Substitutions in a nanobody against a Neptunomonas nucleotidyltransferase

The target is a nucleotidyltransferase family protein from Neptunomonas, possibly a single domain of it: MKDSVALVMAAGQSRRFGSDKRKAVVGDGKSLLASTIQSIPNTYRRVFVAVRPDDNTFSLNLPDHVYVIRCLHALEGLSSSMAEAFAAIEDYCITCYESDVESASTSVESIAVILGDMPFIDESTHTLLNRSSGAQVIVRPIYNGQPGHPVIVGREYWEKVKKLRGDDGAKAVLADANVMQISVDDPGVIRDIDRQKDIPSA

The starting nanobody, numbered sequentially along its chain: DVQLVESGGGLVQPGGSLRLSCAASESIFRRRAMAWYRQGPGEQRELVAVIYGSGSTSYADSVKGRFTISRDNAKNMVYLLMSNLRPEDTAVYYCNRQDGDPWGQGTQVTVSS

All structures and effects on binding described here come from computed predictions, not from laboratory measurements.

The first mutant combines G55Y and S58Y in the binder's CDR2. G55 has no steady contact with the target, while S58 hydrogen bonds to E84 on a target helix. If both substitutions are made, binding is likely to be poorer, so the starting design remains the running best. The model cannot place the mutant with confidence. Two bulky rings may crowd the loop, but neither can be blamed individually.

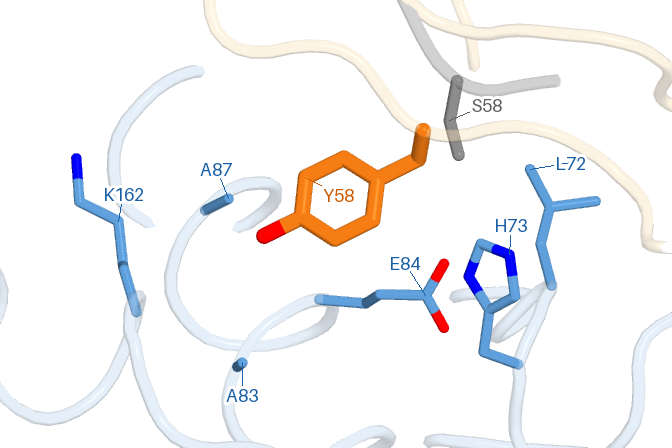
S58Y near target L72, H73 and E84, with the old side chain in gray, the new one in orange and target residues in blue. Each close-up shows one of several predicted models, with close polar atoms joined by dashes; the text goes by what most predictions agree on, which may be fewer bonds.

R30S shortens a CDR1 arginine that only grazes the target's D100. Grafting it onto the running best leaves the predicted grip about the same, and it is not kept. The serine makes no steady contact, and the bond from binder S58 to target E84 also disappears. The arginine apparently contributes little.

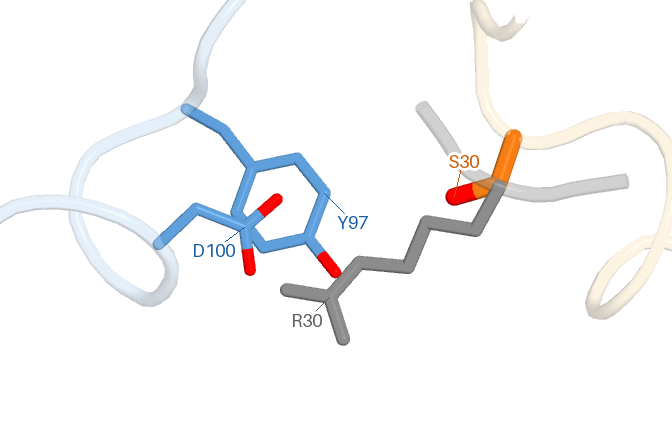
R30S beside target Y97 and D100.

S54N alters a CDR2 serine that hydrogen bonds to the target's helical D91 through both backbone and side chain. Against the target, the S54N form is predicted to perform worse than the running best. No reliable pose emerges. Asparagine can also donate hydrogen bonds, but its longer side chain may not suit the spacing that lets serine engage the carboxylate.

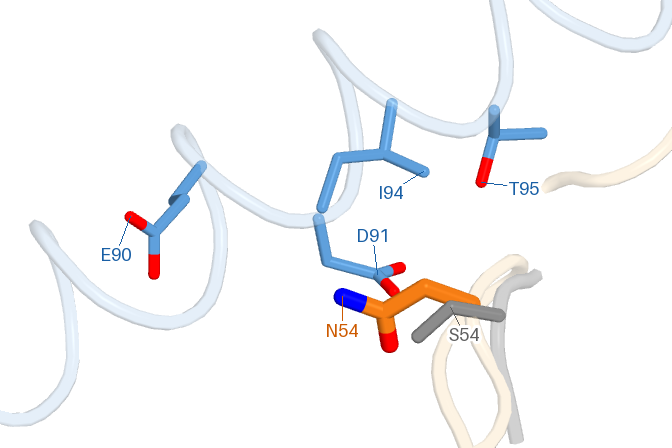
S54N, laid onto the earlier design's pose, near target E90, D91, I94 and T95.

Y52F removes the hydroxyl from a CDR2 tyrosine that rests against target A88 and D91. Swapped into the running best, the change impairs predicted binding, and the mutant's placement is uncertain. The contacts do not explain this, since phenylalanine keeps the ring and the hydroxyl has no evident bond to the target.

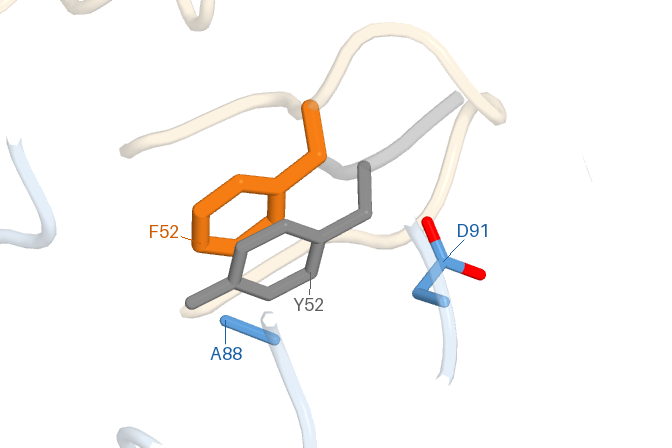
Y52F with target A88 and D91.

Next, R31D is paired with Q98W. In CDR1, R31 lies against target T95 and forms a salt bridge with target D100. In CDR3, Q98 packs against the target's strand residue R70 and hydrogen bonds with it, using the backbones of both. This mutant is expected to associate less readily than the running best, and it has no dependable pose. Aspartate could repel the target's D100, and tryptophan could disrupt the bonds to R70, but the effects cannot be separated.

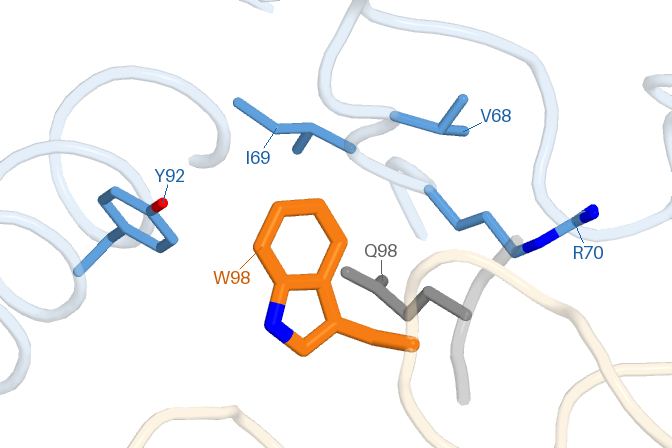
Q98W among target V68, I69, R70 and Y92.

R31N and S58M together replace the arginine that pairs with target D100 and the serine that bonds to target E84. Incorporating them is predicted to boost affinity greatly, and this mutant becomes the running best. The binder's N31 now sits against target T95 and C96, and its M58 against target E84. A compact, neutral amide may fit the helix surface well, while flexible methionine can lie along the hydrocarbon part of glutamate. Neither substitution can claim the gain alone, but the salt bridge and the serine's hydrogen bond are evidently dispensable in this combination.

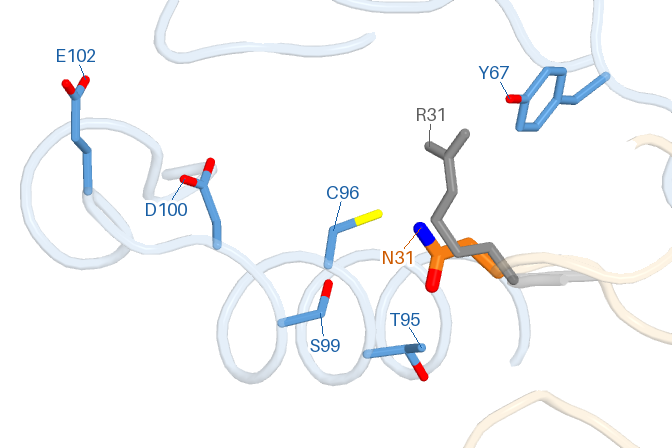
R31N near target Y67, T95, C96 and D100.

G53S and G100L add side chains to two binder glycines. G53, in CDR2, hydrogen bonds through its backbone to target D91, and G100, in CDR3, just brushes target T57. If both are made, binding is likely to be far poorer. The model finds no convincing arrangement for the complex. Glycine permits tight approaches and unusual backbone angles, so either replacement might distort its loop.

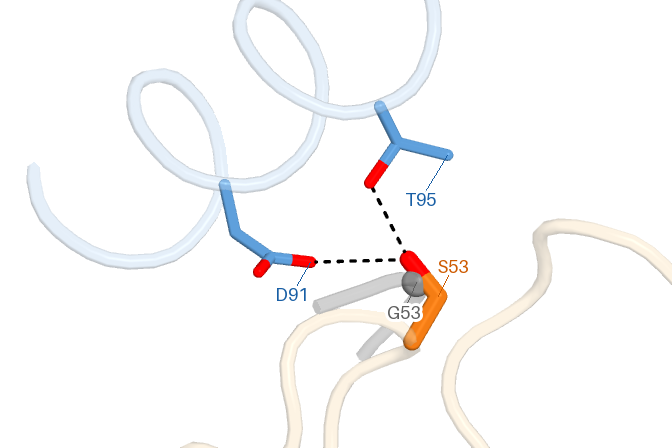
G53S beside target D91 and T95.

Q98Y replaces the CDR3 glutamine, which in the running best lies against target I69 and R70 and keeps its hydrogen bonds to R70. Grafting it in is predicted to loosen the grip sharply, leaving no trustworthy pose. Both aromatic residues tried here occur in weaker mutants, which suggests that the target strand prefers a slender amide able to bond to its backbone.

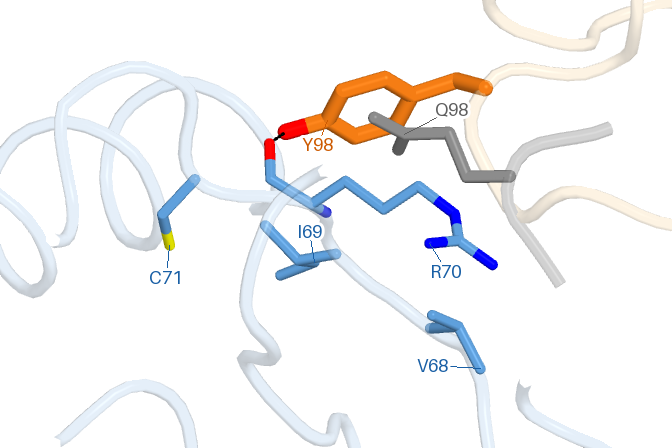
Q98Y alongside target V68, I69, R70 and C71.

A33M enlarges a CDR1 alanine that has no steady contact with the target. The A33M form is predicted to perform far worse than the running best. The methionine does reach target A88, but the backbone hydrogen bond from binder Q98 to target R70 is lost. The added bulk probably shifts CDR3 against the strand, so a new contact can cost more than it brings.

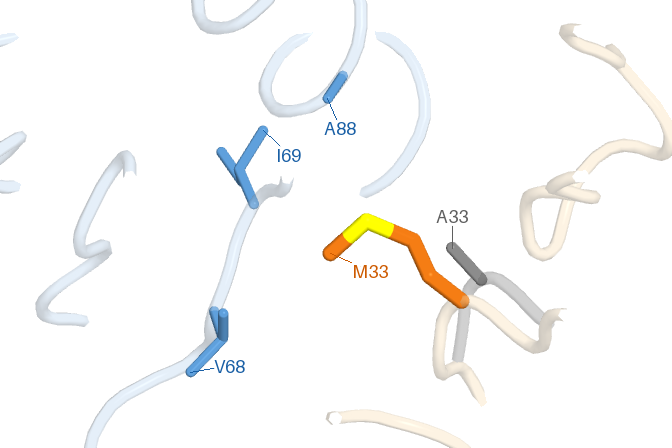
A33M near target V68, I69 and A88.

D99M changes a CDR3 aspartate that packs against target V68 and makes a backbone hydrogen bond to target T57. Swapped into the running best, it severely impairs predicted binding, and no pose is well supported. Methionine might seem a natural neighbor for valine, and the contacts give no clear explanation. Perhaps the short, charged side chain helps to shape the loop.

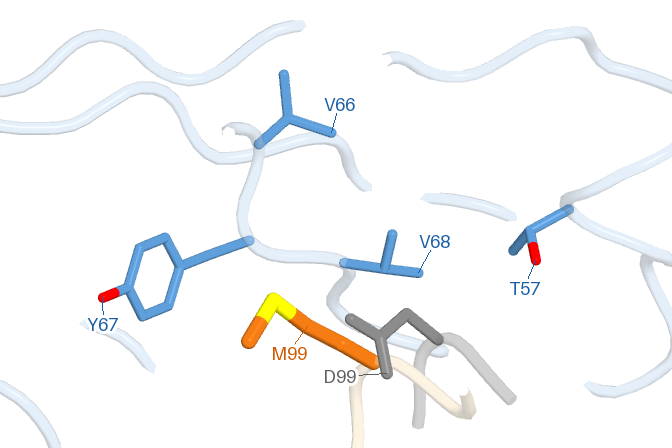
D99M with target T57, V66, Y67 and V68.

G100L is now made alone, at the CDR3 glycine that lightly touches target T57. This mutant is expected to associate far more readily than the running best, and takes its place. The leucine itself only skims target R70, but other contacts rearrange. Binder N31 gains a backbone hydrogen bond to target T95, binder Q98 bonds to the backbone of target V68, and binder D99 packs against target Y67. Meanwhile, Q98 gives up its packing on target I69 and R70, and D99 its bond to target T57. Leucine plausibly acts indirectly, restricting the loop to a shape that suits the strand. The result also points to G53S as the liability in the earlier pair.

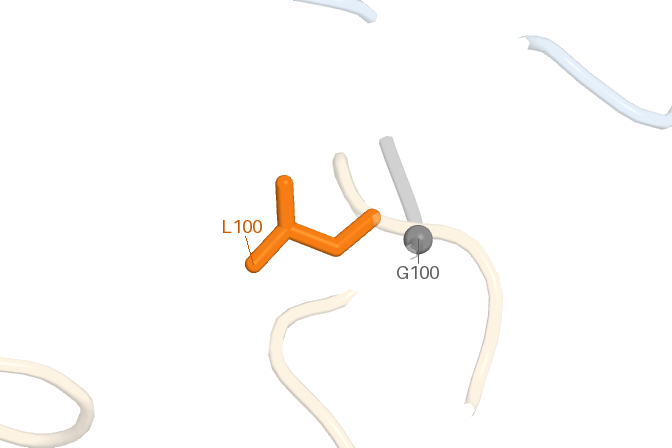
G100L, with no target residue close enough to be drawn.

M58Y puts a ring in place of the CDR2 methionine lying against target E84. Incorporating it is predicted to reduce affinity greatly, and the binder's position becomes uncertain. Tyrosine here was also part of the weaker first mutant. A rigid ring may be unable to settle where a flexible chain or a small serine can.

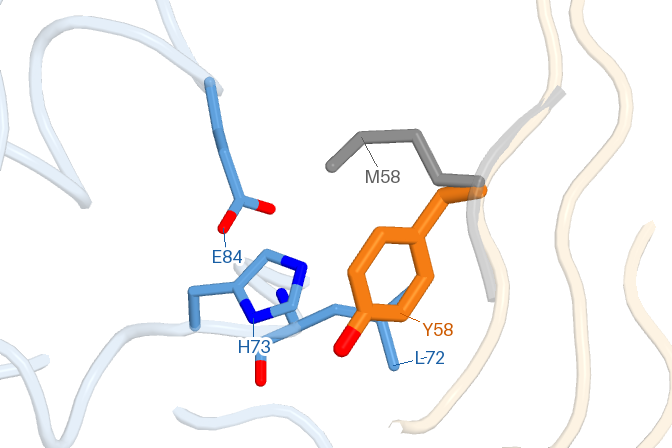
M58Y, laid onto the earlier design's pose, near target L72, H73 and E84.

Y52R offers a positive charge in place of the CDR2 ring that packs on target A88 and D91. If it is made, binding is likely to be much poorer. Despite the nearby aspartate, no confident pose results. With phenylalanine also disfavored, the site seems to need tyrosine's particular combination of flat ring and polar tip.

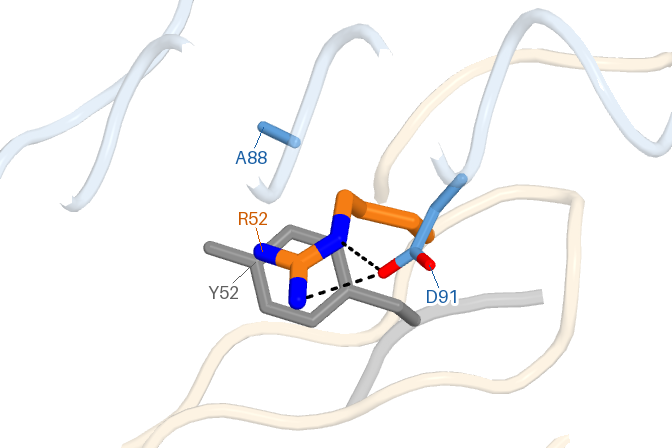
Y52R with target A88 and D91.

G53S is next paired with M58N, altering the CDR2 glycine that bonds to target D91 and the methionine against target E84. Grafting both onto the running best greatly loosens its predicted grip, and the model cannot settle on a placement. Both mutants containing G53S fare badly, consistent with a need for glycine, although it is never replaced alone. Asparagine may also sacrifice methionine's packing.

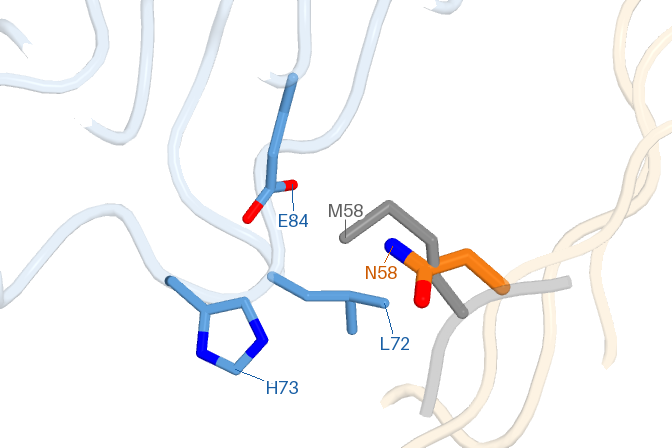
M58N near target L72, H73 and E84.

Y59F removes the hydroxyl from a CDR2 tyrosine in marginal contact with target loop residues L72 and H73. The Y59F form is predicted to perform far worse than the running best. Phenylalanine retains only a faint contact with L72. So small a change in contacts does not account for the size of the loss.

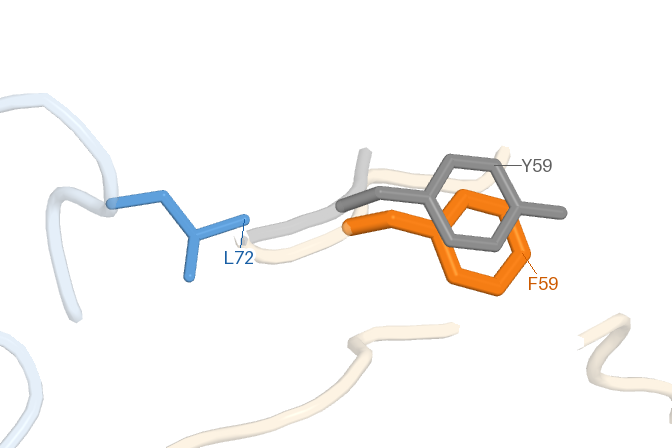
Y59F beside target L72.

The best design overall carries R31N, S58M and G100L. It has a confidently modelled interface and is predicted to bind far better than the start: DVQLVESGGGLVQPGGSLRLSCAASESIFRNRAMAWYRQGPGEQRELVAVIYGSGSTMYADSVKGRFTISRDNAKNMVYLLMSNLRPEDTAVYYCNRQDLDPWGQGTQVTVSS

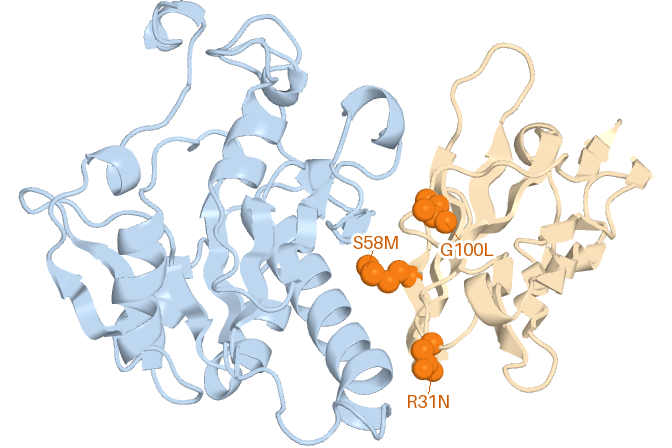
The whole final complex, with the target in pale blue, the binder in pale orange and the side chains that differ from the start as orange spheres.

The predictions favor a binder that engages both the target's helical face and its neighboring strand. On the helical face, binder Y52 packs on A88 and D91, while binder G53 and S54 hydrogen bond to D91. The favored choices are tyrosine, glycine and a small hydroxyl side chain, respectively. Flanking them, a neutral asparagine at binder position 31 bonds to target T95 and a flexible methionine at 58 covers target E84, a benefit shown only for the pair.

Along the strand, the predictions favor glutamine at binder position 98 to bond with target V68 and R70, aspartate at 99 against target Y67 and V68, and leucine at 100, probably for loop shape. Target R70 also receives a hydrogen bond from binder Y37, packing from binder L47 and a salt bridge from binder D101, although none of these positions was varied. In the binder, the predictions argue against aromatic rings at 58 and 98, added bulk at 33, 54 and probably 53, methionine at 99, arginine at 52, and loss of the tyrosine hydroxyl at 52 or 59.